Substitutions in a minibinder against a bacterial flagellar protein

The starting design is a helical minibinder of 75 residues that lays its first two helices against a bacterial flagellar basal-body/hook protein C-terminal domain-containing protein. All structures and effects on binding described here are computed, and none has been measured.

Target sequence: MISPISTSLAGLRVFTGKLQNTANNIANSGTDSYKAKQAAIVEDPAGLPSLNITLDNTPGAVIQESDGLIRETSNVDLSREIPSMMIAKRCYEANLKTFKAQRDILESLLDITA

Starting binder sequence: MEEIIKNLFEQLKKNPSKKNQIIKALAALGYVFADDDEEIKEEFEKEIKELAKEIGKDPEEFLKEMKEIVKKLKQ

The predicted pose of the binder on its target:
């Protein structure tokens, strides 16, 4: 049986991972040929949230330099990364609030039995 | 959150030319967490200043650059 506290812990873990992924994409927005990673939330066989990381292979902009060399920019799009980070943060906070409530209930029950 | 910030500074330490991109990532985090409470915001800024100092950057100037981007994102 999956406990409610295990579910909220898994949620905290996956949304922290989404935050890290988005931060890493932004940190590479100026890295030529960089392909953004997409972190999708999936359900594992036990019904708990988990991360699935894939590459976004959409080409970046192709720029021909004055010396004739060709470069490709990153495909990171801040107009998508910032809203994704905001959503991940809000989901993280919802799971944190739930986790704290569940932990407080468990601690109260343990105090009565102790 | 602290692990995310630490990771970004490790990336900057390995590749100093990424400074502008790392500051953008830190600013995005700061913008997203700006509405929480003053205690979380103060801890975020303290961590950034401490890590900037560890890599030899002026902590106040580094934080100022980040805050300018955060302000721009709030528009």
């Amino acid at each position: 049986m999956i406990s409610p506290i295990s579910t909220s812990l898994a949620g905290l873990r996956v949304f922290t991972g989404k935050l890290q992924n988005t931060a890493n994409n932004i940190a590479n927005s100026g890295t030529d040929s960089y392909k953004a990673k997409q972190a999708a939330i999936v359900e594992d066989p036990a019904g708990l949230p988990s991360l699935n990381i894939t590459l976004d292979n959409t080409p970046g902009a192709v720029i021909q330099e004055s010396d004739g060399l060709i470069r490709e920019t990153s495909n990171v799009d801040l107009s998508r990364e910032i809203p994704s980070m905001m959503i991940a943060k809000r989901c993280y906070e919802a799971n944190l609030k739930t986790f704290k409530a569940q932990r407080d209930i468990l601690e109260s029950l343990l105090d009565i039995t102790a | 959150m602290e692990e995310i910030i630490k990771n970004l500074f490790e990336q900057l330490k390995k590749n100093p030319s990424k400074k502008n991109q790392i500051i953008k990532a830190l600013a995005a985090l700061g913008y997203v967490f700006a509405d929480d409470d003053e205690e979380i915001k103060e801890e975020f800024e303290k961590e950034i200043k401490e890590l900037a100092k560890e890599i030899g950057k002026d902590p106040e100037e580094f934080l100022k650059e980040m805050k300018e981007i955060v302000k721009k994102l709030k528009q």

On binder helix 1, I4 rests against target L19 and Q20, L8 meets target A23, and N7 and Q11 hydrogen-bond to target Q20 and N24, respectively. Binder helix 2 runs from target I26 and A27 across a hydrophobic patch formed by target I82, M85 and M86, ending near target K89. Each mutant carries substitutions in the binder and is compared with the design it derives from, the best so far, called the incumbent.

The first mutant combines Q11L, K18Y and A25Y. Binder Q11 and the loop residue K18 hydrogen-bond to target N24 and N28, while A25 lies against target I26 and A27. Predicted affinity falls sharply, and no reliable pose emerges. Tyrosine probably needs more room than position 25 offers, although replacing the hydrogen-bonding side chains may also count.

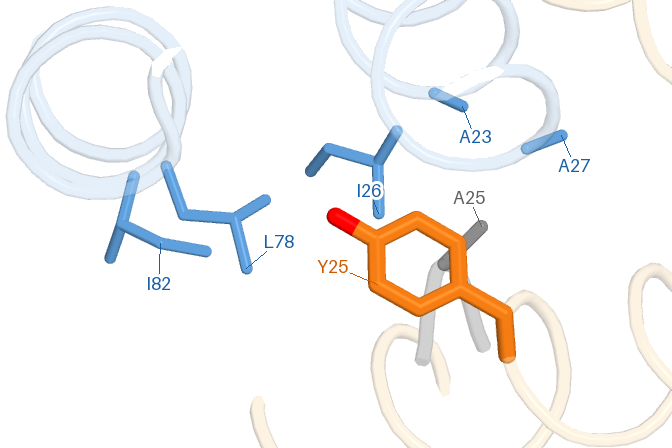
Binder A25Y laid onto the earlier pose, with the old side chain gray, the new one orange, and target A23, I26, A27, L78 and I82 blue. Each close-up shows one of several predicted models, with close polar atoms joined by dashes; the description keeps to bonds found in a majority of the models.

The next mutant brings L8F, Q21I and D36K. Binder L8 touches target A23, Q21 touches target A27 and G30, and the loop residue D36 forms a salt bridge with target K89 near the like-charged target E93. It ranks far lower. With no dependable pose, crowding at position 8, an awkward branched side chain at 21 and repulsion from target K89 all remain possible causes.

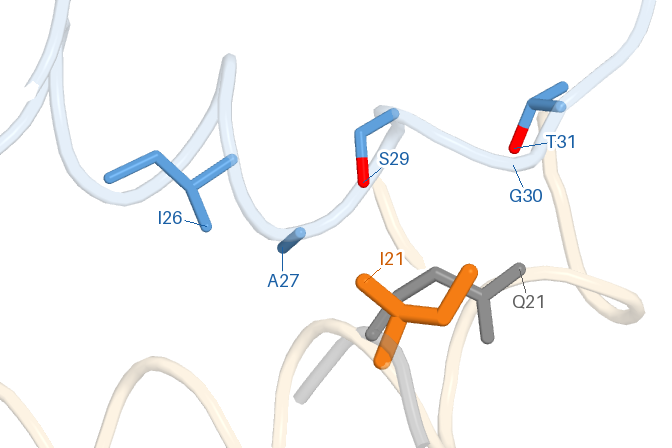
Binder Q21I laid onto the earlier pose, beside target I26, A27 and G30.

Q21G and I22V shorten neighboring side chains on helix 2, where Q21 leans on target A27 and G30 and I22 grazes target A27. The modelled interaction gets stronger, and this mutant becomes the incumbent. Binder G21 only brushes target I26 and A27, and V22 keeps its light touch. Less bulk may let the helix settle more comfortably, but neither substitution can be credited alone.

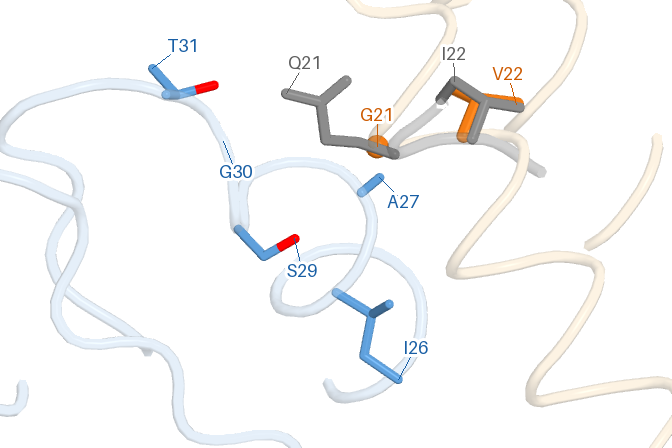
Binder Q21G and I22V with target I26, A27, S29, G30 and T31.

On helix 1, Q11M replaces the hydrogen-bond partner of target N24, and L12A trims a leucine with no lasting target contact. The pair is predicted to impair binding. Binder M11 now lies on target A27, K18 rests against target N28, and D36 pairs with target K89 near target E93, but the backbone of binder V32 loses its hydrogen bond to target K89. That loss, or poorer support within the binder without L12, may outweigh the gains.

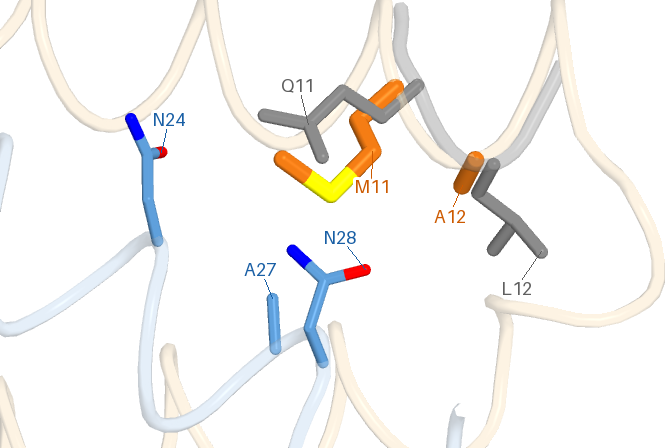
Binder Q11M and L12A with target N24, A27 and N28.

Q11S shortens the same partner of target N24, while A28L enlarges a helix 2 alanine that sits on target M85. This mutant ranks far below the incumbent. Binder S11 makes no stable contact, L28 reaches target I26, I82 and M85, and K24 settles against target I26. Binder Y31, however, loses target I82 and M86, suggesting that leucine gains its contacts by displacing a useful neighbor.

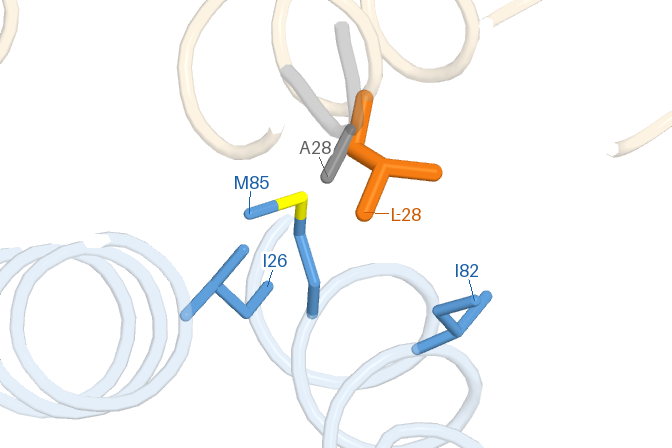
Binder A28L with target I26, I82 and M85.

Q11M again replaces the glutamine bonded to target N24, now with K41Q and E60D, on helices 3 and 4 and without regular target contact. Predicted affinity is essentially unchanged, and the incumbent stays. Binder M11 again finds target A27, and the other two remain out of contact. Trading the hydrogen bond for a nonpolar contact may be about even, which would point to L12A in the earlier decline.

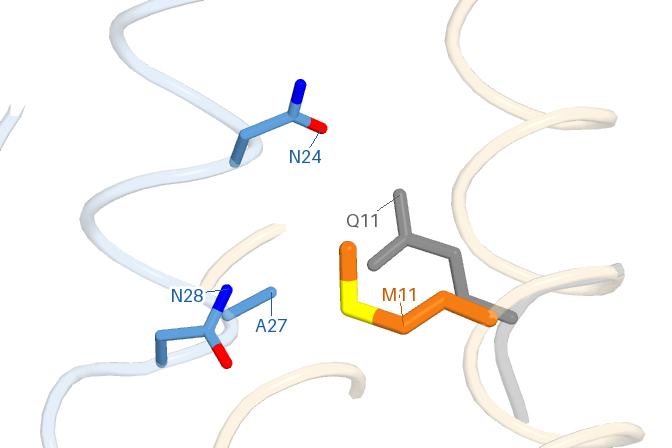
Binder Q11M with target N24, A27 and N28.

N7D puts a charge on the residue that hydrogen-bonds to target Q20, and L29Q makes a partner of target M85 polar. The modelled interaction gets much weaker, leaving no trustworthy pose. Aspartate lacks the hydrogen-bond donor of the asparagine side chain, and glutamine is costly to bury against methionine, so either could be responsible.

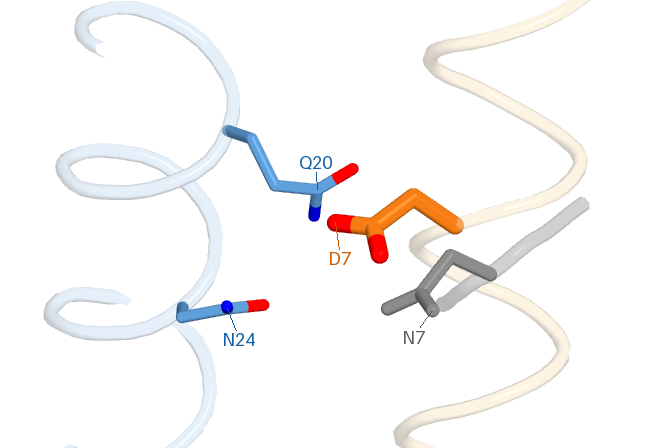
Binder N7D laid onto the earlier pose, beside target Q20 and N24.

L29S and Y31I both alter residues on the hydrophobic patch, where L29 meets target M85 and Y31 covers target I82 and M86. Predicted affinity falls steeply. The binder shifts: S29 scarcely reaches target M85, I31 has no consistent contact, and A28 also leaves target M85. The smaller side chains probably cover too little of the patch to hold helix 2 in place.

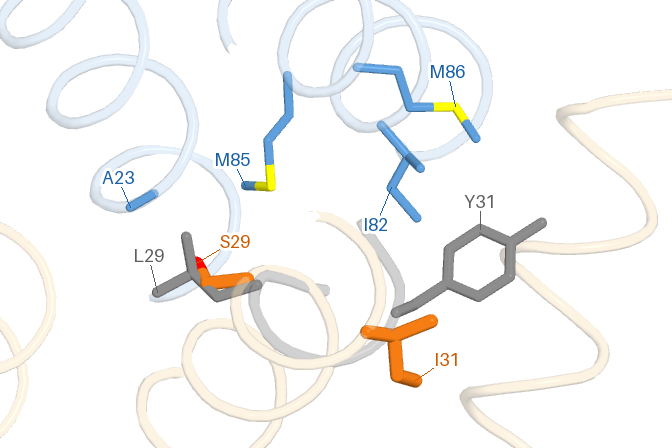
Binder L29S and Y31I with target A23, I82, M85 and M86.

G21W and F33W place tryptophans toward opposite ends of helix 2, where G21 skims target I26 and A27 and F33 lies against target L19 and K89. Together they are predicted to impair binding severely. No convincing pose results, and one or both indole rings may simply be too large.

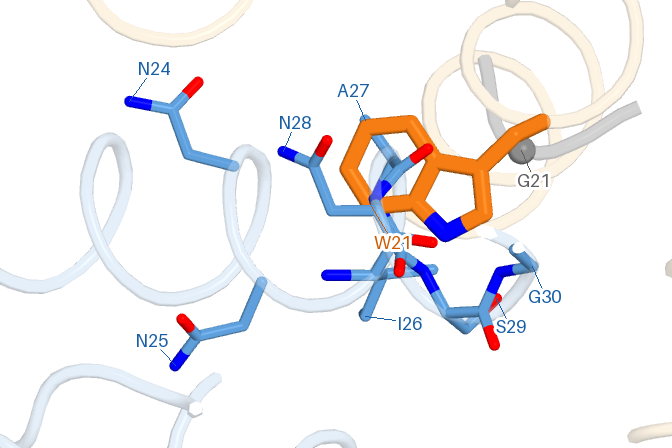
Binder G21W laid onto the earlier pose, with target residues N24 through G30.

G21Y and F33Q change the same two residues, the glycine near target I26 and A27 and the phenylalanine on target L19 and K89. The mutant ranks much lower and cannot be placed with confidence. Bulk at position 21 is again a suspect, while glutamine gives up an aromatic face that suits leucine and the hydrocarbon stem of lysine.

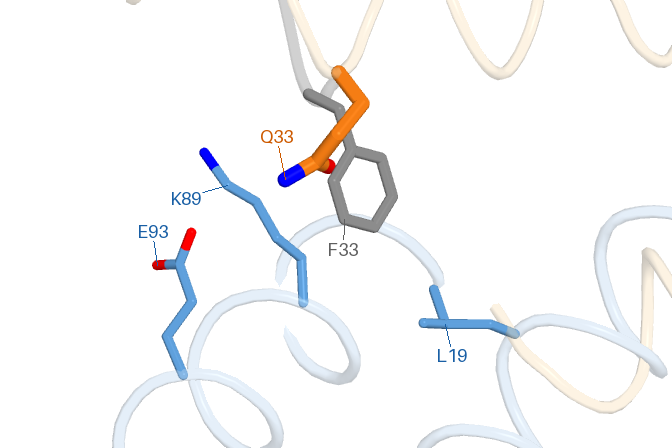
Binder F33Q laid onto the earlier pose, beside target L19, K89 and E93.

E3S alters a helix 1 residue that just reaches target Q20, and A25W an alanine nestled among target A23, I26 and A27. A large fall in predicted affinity follows, with no reliable pose. The parallel with A25Y suggests that this site has no room for an aromatic ring, although neither substitution appears alone.

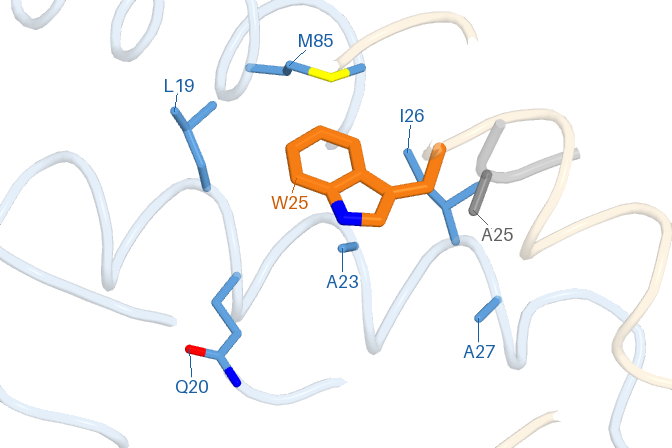
Binder A25W with target L19, A23, I26, A27 and M85.

K24R and L73R introduce arginines where K24, on helix 2, grazes target I26 and S29 and L73, on helix 4, grazes target I82. The modelled interaction becomes far weaker. Binder R24 lies against target I26 and L78 and hydrogen-bonds to target S29, and R73 rests on target I82. Meanwhile binder Y31 loses target M86, and V32 loses its backbone bond to target K89. The added peripheral contacts seem to disturb more valuable ones, and they bring charge against nonpolar surface.

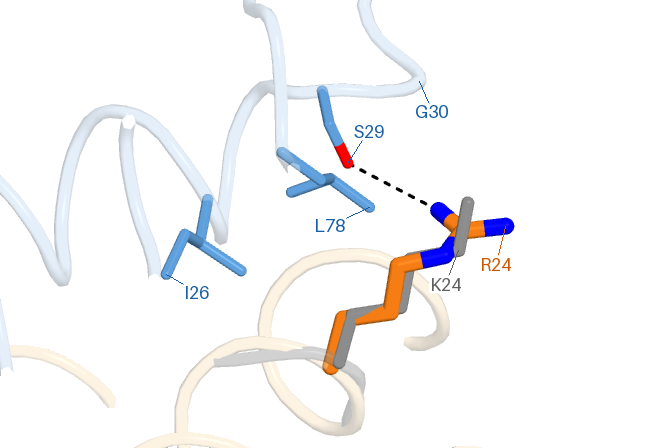
Binder K24R with target I26, S29, G30 and L78.

Q11M next comes with G30Y on helix 2 and I69V on helix 4. Of the original residues, only Q11 has a steady partner, target N24. Predicted affinity rises, making this mutant the incumbent. Binder M11 rests on target A27 as in earlier mutants, while Y30 and V69 make no persistent contact, so the contacts do not explain the gain. An effect on the binder's own fold is possible.

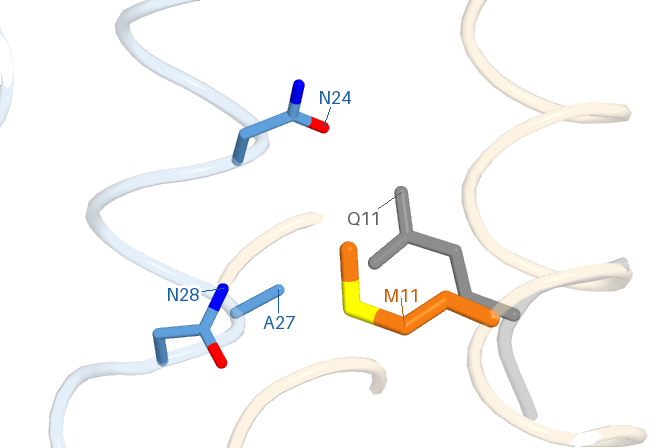
Binder Q11M beside target N24, A27 and N28.

E3P, K18R and Y31R replace a glutamate that brushes target Q20, the lysine bonded to target N28, and the tyrosine over target I82 and M86. The mutant ranks about level with the incumbent and is not carried forward. Binder P3, R18 and R31 touch target Q20, N28 and I82, respectively, but only lightly. A salt bridge gained between binder D36 and target K89 may offset the lost contacts.

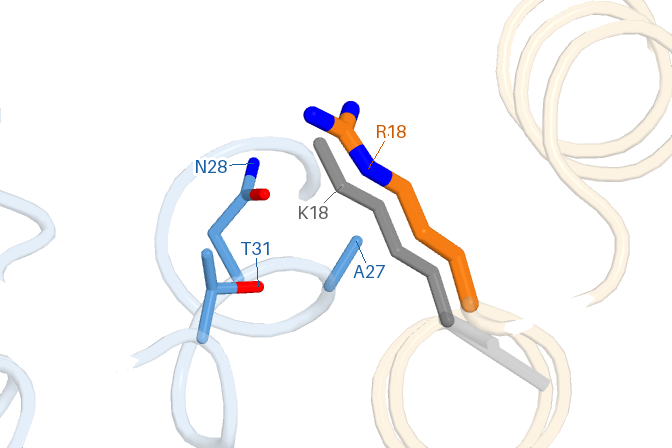
Binder K18R with target A27, N28 and T31.

V22T changes a residue at the fringe of target A27, and A28F the alanine on target M85. The combination is predicted to impair binding greatly. Binder T22 stays marginal and F28 spreads over target I26, I82 and M85, but Y31 loses target I82 and M86, and M11 loses target A27. As with A28L, a larger side chain appears to prop the binder away from its other partners.

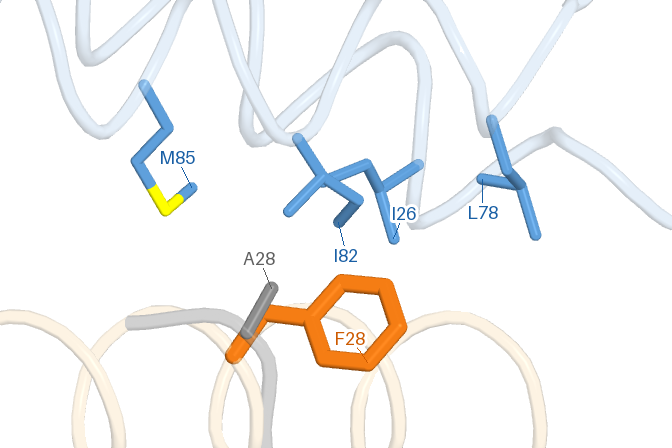
Binder A28F with target I26, L78, I82 and M85.

K18L replaces the lysine bonded to target N28, accompanied by D35T and L51E on helices 2 and 3, where neither residue has a regular target partner. The modelled interaction gets weaker. Binder L18 only skims target A27, N28 and T31, and M11 slips off target A27. Leucine may suit this polar edge less well than lysine or arginine, though the other substitutions could act through the fold.

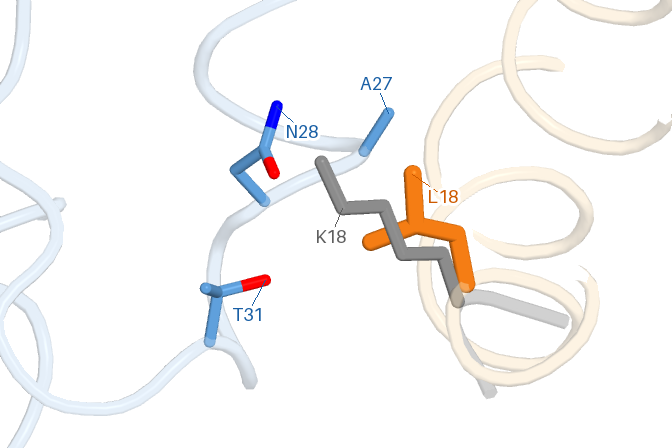
Binder K18L with target A27, N28 and T31.

I4H changes the isoleucine against target L19 and Q20, and V22I restores the original residue where valine grazes target A27. Predicted affinity holds roughly steady, and the incumbent is kept. Binder H4 touches target T16 and Q20 and hydrogen-bonds to the latter, while I22 remains marginal. The new polar contact may compensate for leaving target L19.

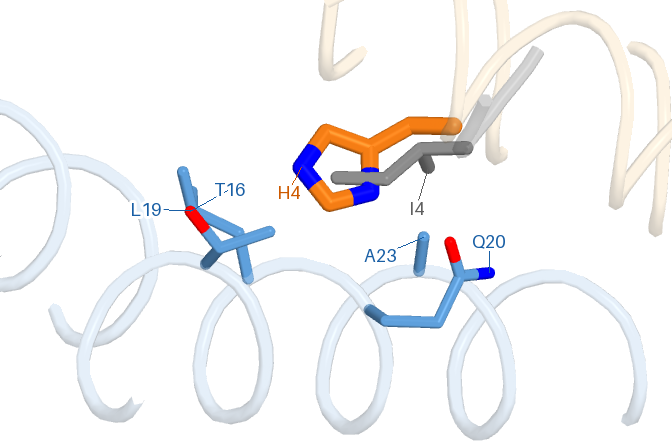
Binder I4H with target T16, L19, Q20 and A23.

The best design overall carries Q21G and I22V together with Q11M, G30Y and I69V. It ranks far higher than the starting design, and its interface is predicted with confidence.

Final binder sequence: MEEIIKNLFEMLKKNPSKKNGVIKALAALYYVFADDDEEIKEEFEKEIKELAKEIGKDPEEFLKEMKEVVKKLKQ

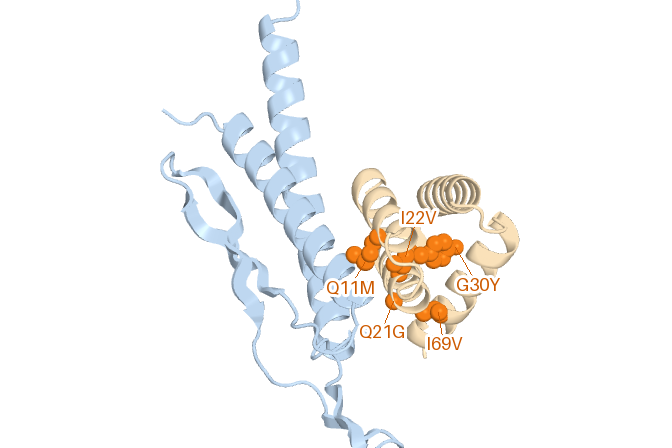
The whole final complex, with the target pale blue, the binder pale orange, and side chains that differ from the start as orange spheres.

Against this target, the predictions favor a binder whose helix 2 is small where it approaches closely and hydrophobic where it has room. That means glycine at 21, alanine at 25 against target A23, I26 and A27, and alanine at 28 against target M85. Binder L29, Y31, V32 and F33 then cover target L19, I82, M85, M86 and K89, with a backbone hydrogen bond from binder V32 to target K89. Helix 1 adds nonpolar contacts through I4, L8 and M11, while binder N7 and K18 supply hydrogen bonds to target Q20 and N28. There is some latitude, since mutants with histidine at 4, isoleucine at 22, or arginines at 18 and 31 hold their rank.

Because the substitutions come in groups, preferences at single positions are inferences. On that basis, the predictions disfavor bulky side chains at binder positions 21, 25 and 28, polar ones at 29, tryptophan or glutamine at 33, and new contacts that pull helix 2 away from the target's hydrophobic patch.